Engineer: How does an antibody grip a surface where charged side chains crowd around a hydrophobic patch? That is the problem on this 4a-hydroxytetrahydrobiopterin dehydratase from Gammaproteobacteria.

The target sequence: MTTHWTEVGNPPRMEARFDFDSYDELSQFLDRAAALSEERDVHADMSFDRQSVRMKLHAPSREEGFTEGQQGLAAALERLASGETA

The starting Fv: VH: EVQLVESGGGLVQPGKSLKLSCEASGFTSNIYYMHWVRQAPGRGLESVAYISSDGGSTKYADAVKGRFTVSRDNAKNLLFLQMNILKSEDTAMYYCARNKYALRYWGQGTMVTVSS VL: DIQMTQSPSSLPASLGDRVTINCQASQDISQYLNWYQQKPGKAPKLLIYYAGLLADGVPSRFSGSGSGRDSSFTISSLESEDIGSYYCQQAKSSPATFGPGTKLEIK

Backbone model:
Amino acid sequence: MTTHWTEVGNPPRMEARFDFDSYDELSQFLDRAAALSEERDVHADMSFDRQSVRMKLHAPSREEGFTEGQQGLAAALERLASGETA
Amino acid sequence: EVQLVESGGGLVQPGKSLKLSCEASGFTSNIYYMHWVRQAPGRGLESVAYISSDGGSTKYADAVKGRFTVSRDNAKNLLFLQMNILKSEDTAMYYCARNKYALRYWGQGTMVTVSS
Amino acid sequence: DIQMTQSPSSLPASLGDRVTINCQASQDISQYLNWYQQKPGKAPKLLIYYAGLLADGVPSRFSGSGSGRDSSFTISSLESEDIGSYYCQQAKSSPATFGPGTKLEIK
Repeated sequence: MTTHWTEVGNPPRMEARFDFDSYDELSQFLDRAAALSEERDVHADMSFDRQSVRMKLHAPSREEGFTEGQQGLAAALERLASGETA
Repeated sequence: EVQLVESGGGLVQPGKSLKLSCEASGFTSNIYYMHWVRQAPGRGLESVAYISSDGGSTKYADAVKGRFTVSRDNAKNLLFLQMNILKSEDTAMYYCARNKYALRYWGQGTMVTVSS
Repeated sequence: DIQMTQSPSSLPASLGDRVTINCQASQDISQYLNWYQQKPGKAPKLLIYYAGLLADGVPSRFSGSGSGRDSSFTISSLESEDIGSYYCQQAKSSPATFGPGTKLEIK
């Protein structure tokens, strides 16, 4: 299911790249992602290249792994990127 | 075509109130964060407030906290700024603008002058 | 709040000149840095987003670069339509804050 997210590193982090055809599409995605992040109080680090964004979620520690909130945000962003929106 | 049109500006005495409106068209309002940005005559741009897409989260510049309230009516594509206890330093052109991280679309502004 | 500075505050230049405007943040803003052009009597217009990406419809003579605290904006060959004021803006933390502006004038 998670086609954009990969787990890397130690301590672990999840990373995903989302690509868009225009600034307008990227900016719509970012505003929707911001709403999802605020709703969950979980925020990814972002970096940008052309009309794409890379998002990173860092596990609090190796022992704890990713929080339920981080996993929920990653799943919601995956659904958003695949066109599953209200 | 995306359009943002501000209204409600005018001349007002210190201590009084004004309510600004921004009418949005050409996009689905409930997707986007919206902002109020002001510019005093001959001066630079200053962020005033922003509001999340559903209206649930708001932030304000320190200079206006407790005096200004941003709100929105997504069914009517309207954004509002209630400005209370106005001061001379609030004199500025007030713009509404769209998007969380980069302000792609701006209105043409409405002028607020606070003077005795 | 993150404070922004810009230099120079005023920049007289000739047509065809290469123009560079600098912007500095009081703390690390990563790539969350935008540039706006404001022509006299008009609303601001987004030119550059996320430090170096051109907004749709913006001519390629405009460019931006930077990360961390320091950013720059360049017009490779100044045209008469480029007269106006230029503002940087950080969007890392709320409230987003603007630099004080640079007024670009033709000599």

Analyst: Helical Asp31, Arg32 and Glu38 need polar partners or water, while Leu30, Ala34 and the strand's Met46 and Phe48 offer nonpolar surface. All structures and outcomes here are model predictions, plausible but never measured. H: and L: mark the antibody's sequentially numbered heavy and light chains; target residues have no prefix.

Engineer: The first round is H:Tyr101→Trp + L:Tyr50→Asp. What happens?

Analyst: H:Tyr101 rests on Leu30, Ala34 and Met46, and L:Tyr50 on Leu30 and Phe48. The pair is computed to be strongly unfavorable, with no reliable binding mode. Extra bulk or a charge may suit this patch poorly.

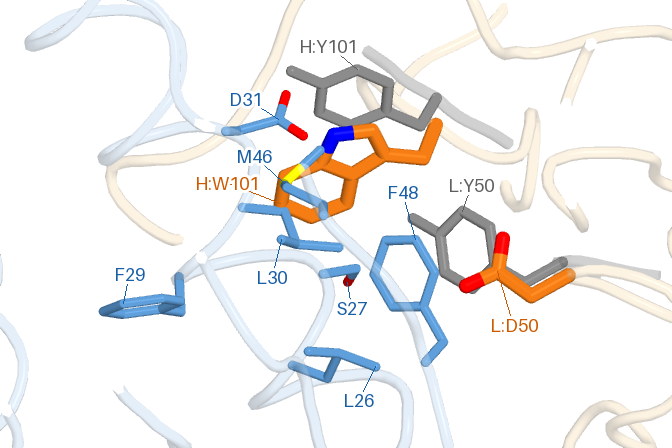
H:Tyr101→Trp + L:Tyr50→Asp, overlaid on the parent near Leu30, Met46 and Phe48, with old side chains gray, new ones orange and target residues blue. Dashes in these pictures mark polar contacts in a single prediction; some don't hold up in repeat predictions, and the text doesn't count them.

Engineer: And H:Met34→Leu + H:Ser57→Ile + H:Asn99→Gly + L:Gln31→Asn?

Analyst: H:Met34 has no lasting contact and H:Ser57 grazes Glu38. H:Asn99 hydrogen-bonds to Asp31, and L:Gln31 to Phe48's backbone. This set is computed to be very unfavorable. Its placement is uncertain, and no single mutation can be blamed.

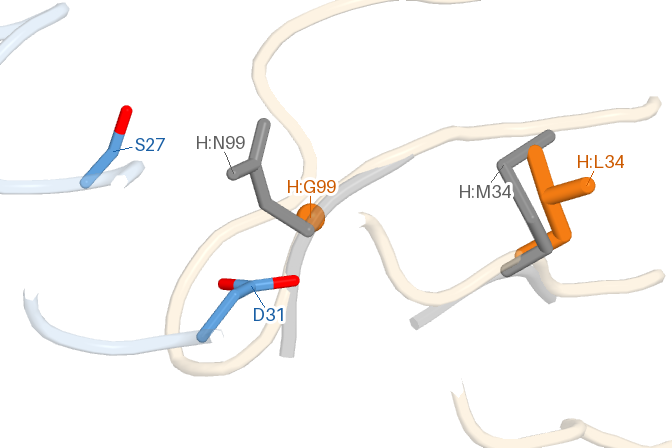
H:Asn99→Gly and H:Met34→Leu, overlaid on the parent with Ser27 and Asp31.

Engineer: What about H:Ile31→Ala + H:Lys100→Arg?

Analyst: H:Ile31 lies against Gln28 and Arg32. H:Lys100 touches Ala34, and its backbone bonds to Asp31. The change is computed to be favorable and becomes the parent. H:Ala31 keeps only Gln28, while H:Arg100 adds a salt bridge to Glu38, which also gains hydrogen bonds from H:Tyr50 and H:Ser57. Better pairing of that acid probably helps.

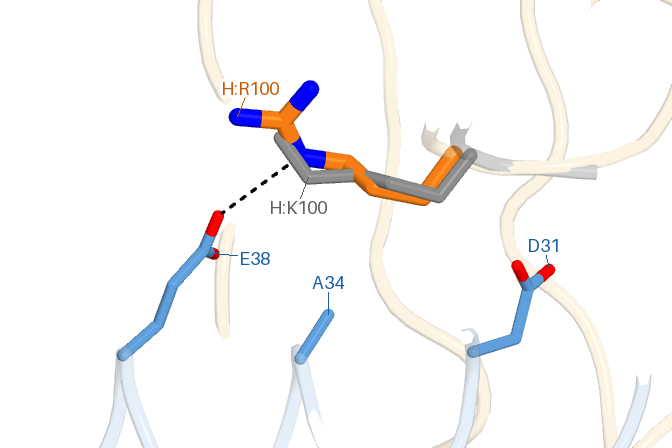
H:Lys100→Arg with Asp31, Ala34 and Glu38.

Engineer: How does H:Tyr32→Leu + L:Tyr49→Lys fare?

Analyst: H:Tyr32 hydrogen-bonds to Gln28 and leans on Asp31; framework residue L:Tyr49 meets Tyr23. Replacing both is computed to be highly unfavorable, and the complex has no dependable arrangement. The flat rings may supply a fit that flexible chains cannot.

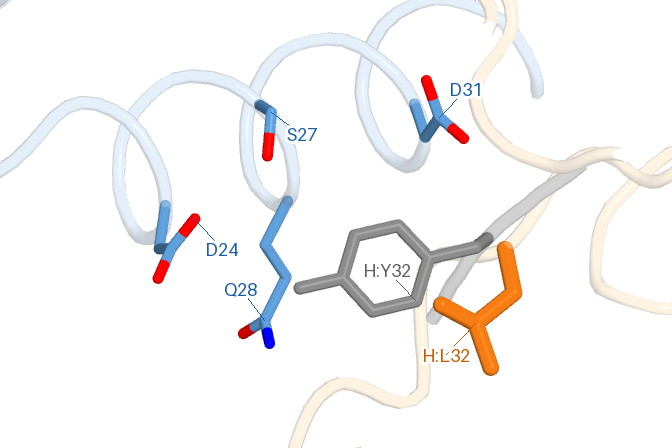
H:Tyr32→Leu, overlaid on the parent near Gln28 and Asp31.

Engineer: Next is H:Tyr50→Val + H:Arg98→Tyr + H:Tyr101→Ser + H:Tyr105→His.

Analyst: H:Tyr50 bonds to Glu38 and H:Tyr101 covers the hydrophobic patch, while H:Arg98 and H:Tyr105 only brush Ser27 and Asp24, respectively. Together these are computed to be strongly unfavorable. No clear docking emerges, perhaps because valine cannot hydrogen-bond through its side chain and serine covers little.

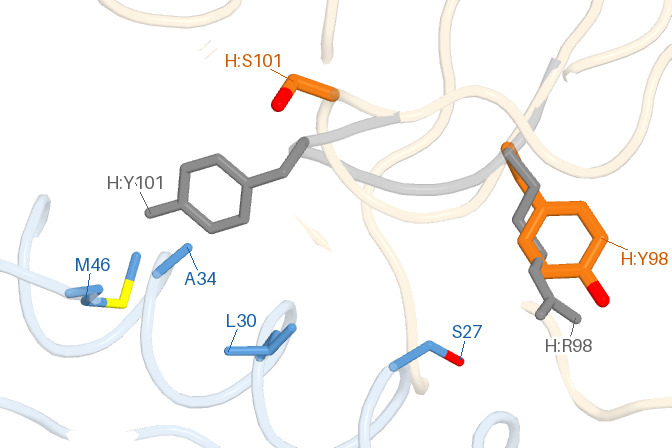
H:Tyr101→Ser and H:Arg98→Tyr, overlaid on the parent with Ser27, Leu30, Ala34 and Met46.

Engineer: And H:Tyr33→Ile + L:Leu53→Ile?

Analyst: H:Tyr33 runs along the helix, hydrogen-bonding to Asp31, Glu38 and the backbone of Ala34 and Ala35. L:Leu53 contacts Phe48 and Asp49. The result is computed to be very unfavorable, without a trustworthy structure. Losing tyrosine's reach and hydroxyl is the likelier cause.

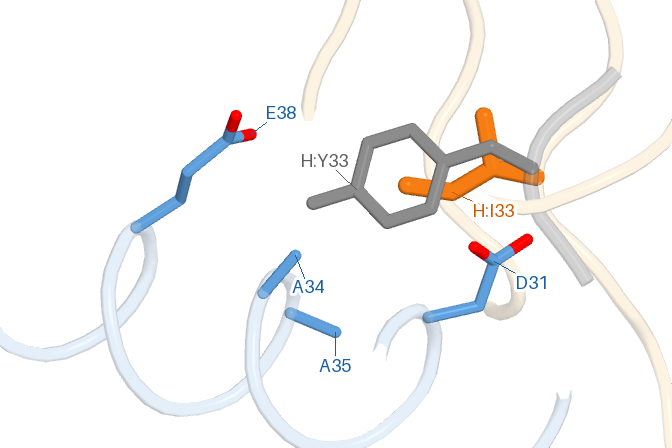
H:Tyr33→Ile, overlaid on the parent with Asp31, Ala34, Ala35 and Glu38.

Engineer: What of H:Ser53→Asn + H:Asn99→Gly + H:Ala102→Phe + L:Ser30→Asp?

Analyst: H:Asn99 bonds to Asp31, H:Ser53 skims Ala35, and the other two make no consistent contact. This combination is computed to be favorable, so all four carry forward. H:Phe102 settles against Tyr23, Ser27, Leu30 and Phe48, and H:Asn30 gains a bond to Arg32. H:Asn53 and H:Gly99 make only glancing contact, and L:Asp30 none. The new nonpolar burial plausibly outweighs lost hydrogen bonds, including H:Asn99's.

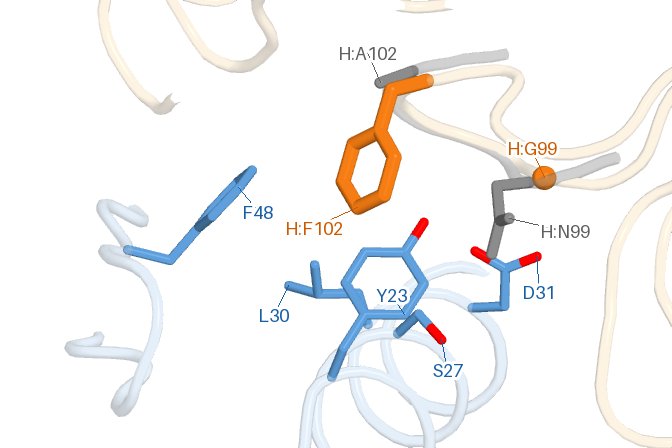
H:Ala102→Phe and H:Asn99→Gly with Tyr23, Leu30, Asp31 and Phe48.

Engineer: Then H:Tyr33→Leu + H:Tyr101→Leu?

Analyst: The first tyrosine spans Asp31 to Glu38; the second covers Leu30, Ala34 and Met46. The double swap is computed to be markedly unfavorable. H:Leu33 touches just Asp31 and Arg32, without hydrogen bonds, and H:Leu101 gains Asp31 but loses Met46. Hydrophobicity alone seems insufficient.

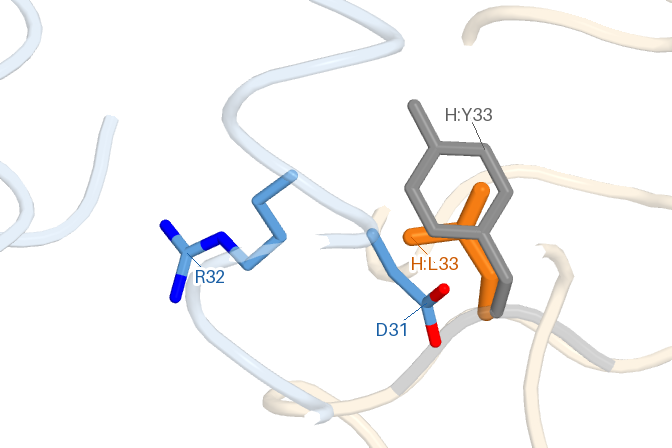
H:Tyr33→Leu near Asp31 and Arg32, with the parent overlaid on the new pose.

Engineer: How about H:Asn30→Leu + L:Tyr50→Phe?

Analyst: H:Asn30 bonds to Arg32. L:Tyr50 now bonds to Met46's backbone and rests on Ser47 and Phe48. These mutations are computed to be unfavorable. H:Leu30 loses contact, and L:Phe50 lies on Leu30 and Phe48 without the backbone bond. Either missing hydrogen bond could matter.

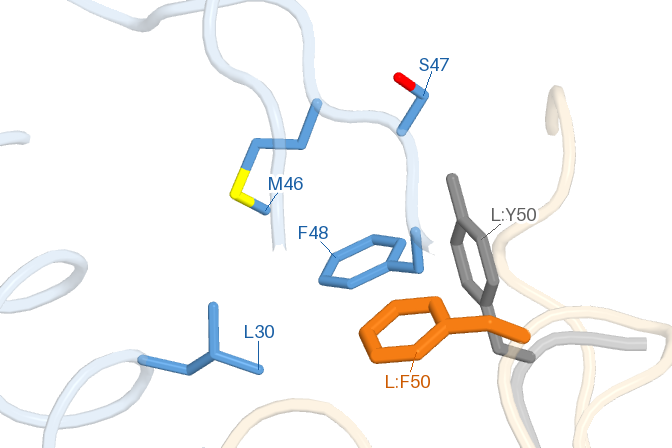
L:Tyr50→Phe with Leu30, Met46, Ser47 and Phe48.

Engineer: And H:Ala31→Arg + H:Ser57→Gln?

Analyst: H:Ala31 touches Gln28, and H:Ser57 bonds to Glu38. The outcome is computed to be strongly unfavorable. H:Arg31 bonds to Gln28 but brings positive charge beside Arg32, which loses H:Asn30's bond. H:Gln57 scarcely reaches Glu38. Repulsion and lost bonds may both contribute.

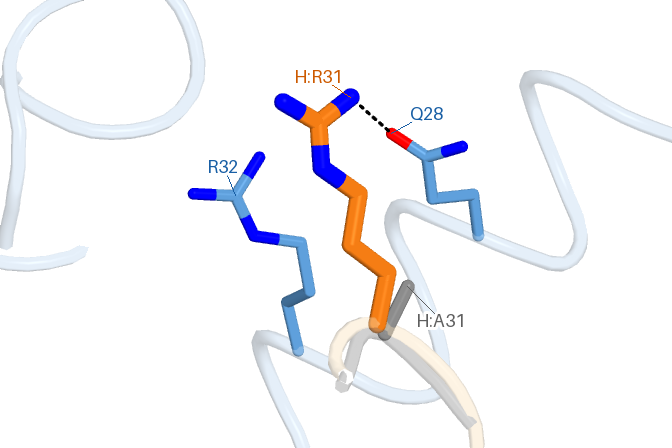
H:Ala31→Arg beside Gln28 and Arg32.

Engineer: What does H:Ser57→Ile + H:Arg104→Asp do?

Analyst: H:Ser57 has its Glu38 bond, and H:Arg104 lies on Tyr23. This pair is computed to be favorable and joins the parent. H:Ile57 nestles against Glu38 and Glu39, while H:Asp104 keeps the Tyr23 contact and adds a hydrogen bond. Those gains apparently offset H:Asp54 nearing Glu39 and L:Asp56 losing a salt bridge to Arg50. H:Ile57 and H:Gly99 both appeared in the second round, so their company evidently matters.

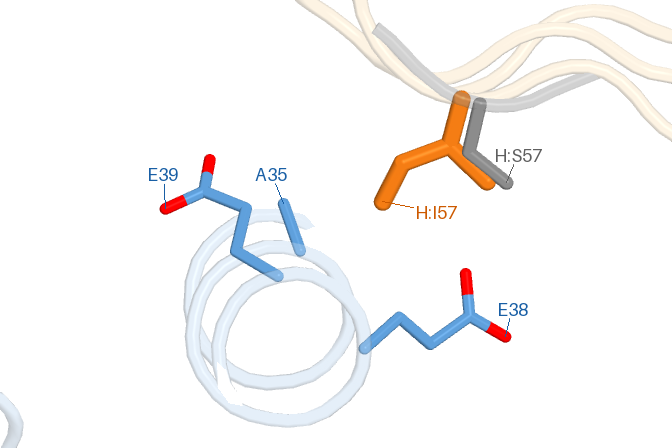
H:Ser57→Ile with Ala35, Glu38 and Glu39.

Engineer: Now H:Ala31→Ser + H:Phe102→Ala?

Analyst: H:Ala31 meets Gln28, and H:Phe102 contacts Tyr23, Leu30 and Phe48. The prediction? It is computed to be very unfavorable. H:Ser31 touches Gln28 and Arg32, but H:Ala102 holds nothing, suggesting that the missing ring is the main cost.

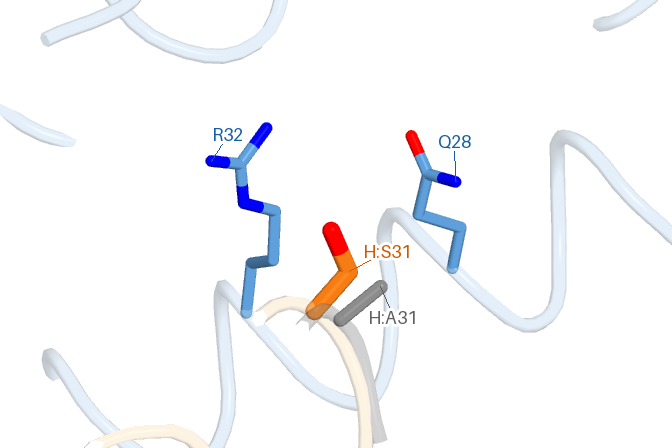
H:Ala31→Ser beside Gln28 and Arg32.

Engineer: And H:Thr28→Trp + H:Tyr101→Ile?

Analyst: H:Thr28 grazes Gln28 and Arg32; H:Tyr101 still covers Leu30, Ala34 and Met46. Changing them is computed to be highly unfavorable. H:Trp28 finds no partner, H:Ile101 merely brushes Asp31 and Ala34, and H:Phe102 loses Phe48. Isoleucine probably fits the patch poorly.

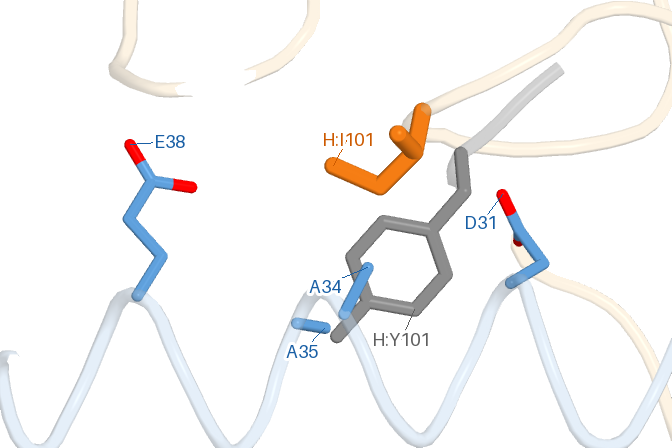
H:Tyr101→Ile near Asp31 and Ala34, with the parent overlaid on the new pose.

Engineer: What about H:Ile57→Val + H:Gly99→Ala + L:Tyr32→Glu + L:Tyr50→Trp?

Analyst: H:Ile57 contacts Glu38 and Glu39, and H:Gly99 skims Asp31. Both tyrosines lie along the strand and bond to Met46's backbone. The set is computed to be strongly unfavorable, leaving the binding mode unresolved. Disrupting those strand contacts is one possible cause.

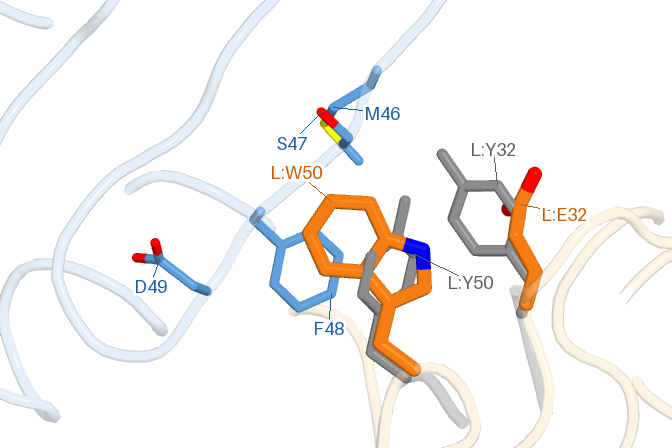
L:Tyr50→Trp and L:Tyr32→Glu, overlaid on the parent along Met46, Ser47 and Phe48.

Engineer: And H:Asn30→Arg + L:Asp30→Glu?

Analyst: H:Asn30 bonds to Arg32, while L:Asp30 hardly touches Met46. This is computed to be roughly neutral, and the parent stays. H:Arg30 sits near the like-charged Arg32, L:Glu30 makes no lasting contact, and L:Asp56 regains Arg50. The effects may cancel, or H:Asn30's bond may matter little.

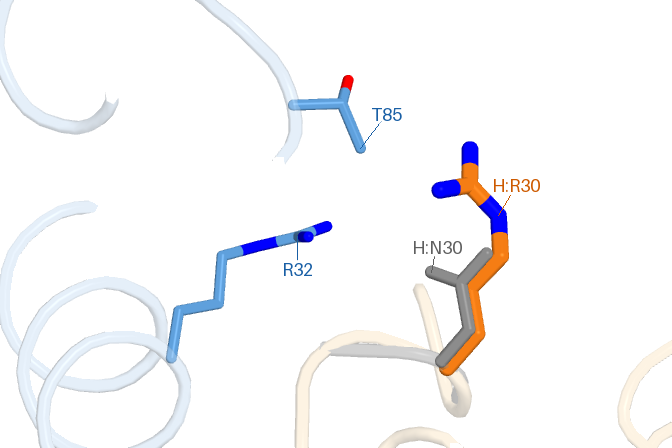
H:Asn30→Arg with Arg32 and Thr85.

Engineer: Which design comes out best?

Analyst: The one combining H:Ile31→Ala + H:Ser53→Asn + H:Ser57→Ile + H:Asn99→Gly + H:Lys100→Arg + H:Ala102→Phe + H:Arg104→Asp + L:Ser30→Asp. It is computed to be far more favorable than the start, with a confidently modelled interface.

Its sequence: VH: EVQLVESGGGLVQPGKSLKLSCEASGFTSNAYYMHWVRQAPGRGLESVAYISNDGGITKYADAVKGRFTVSRDNAKNLLFLQMNILKSEDTAMYYCARGRYFLDYWGQGTMVTVSS VL: DIQMTQSPSSLPASLGDRVTINCQASQDIDQYLNWYQQKPGKAPKLLIYYAGLLADGVPSRFSGSGSGRDSSFTISSLESEDIGSYYCQQAKSSPATFGPGTKLEIK

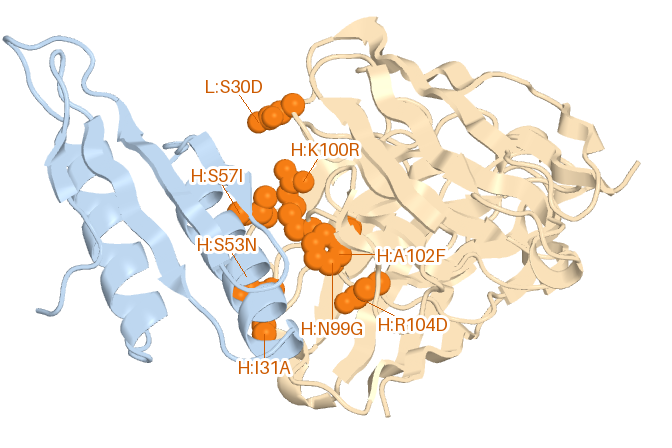
The final complex, with the target pale blue, the binder pale orange and side chains differing from the start as orange spheres.

Engineer: So what does this target want?

Analyst: Mutations always come in groups here, so individual roles are inferred. The predictions favor aromatic cover for the hydrophobic patch: H:Tyr101 over Leu30, Ala34 and Met46, and H:Phe102 against Tyr23, Leu30 and Phe48. They favor tyrosines that both pack and hydrogen-bond, with H:Tyr32 and H:Tyr33 on the helix and L:Tyr32 and L:Tyr50 on the strand. Glu38 suits donors and positive charge, from H:Tyr33, H:Tyr50 and H:Arg100, with H:Ile57 alongside. Tyr23 suits an acceptor such as H:Asp104.

They disfavor trading those rings for aliphatic, small or charged side chains, and tryptophan is no safe substitute. Arginine at H:31, beside Arg32, also looks best avoided, although the same charge appears tolerated at H:30.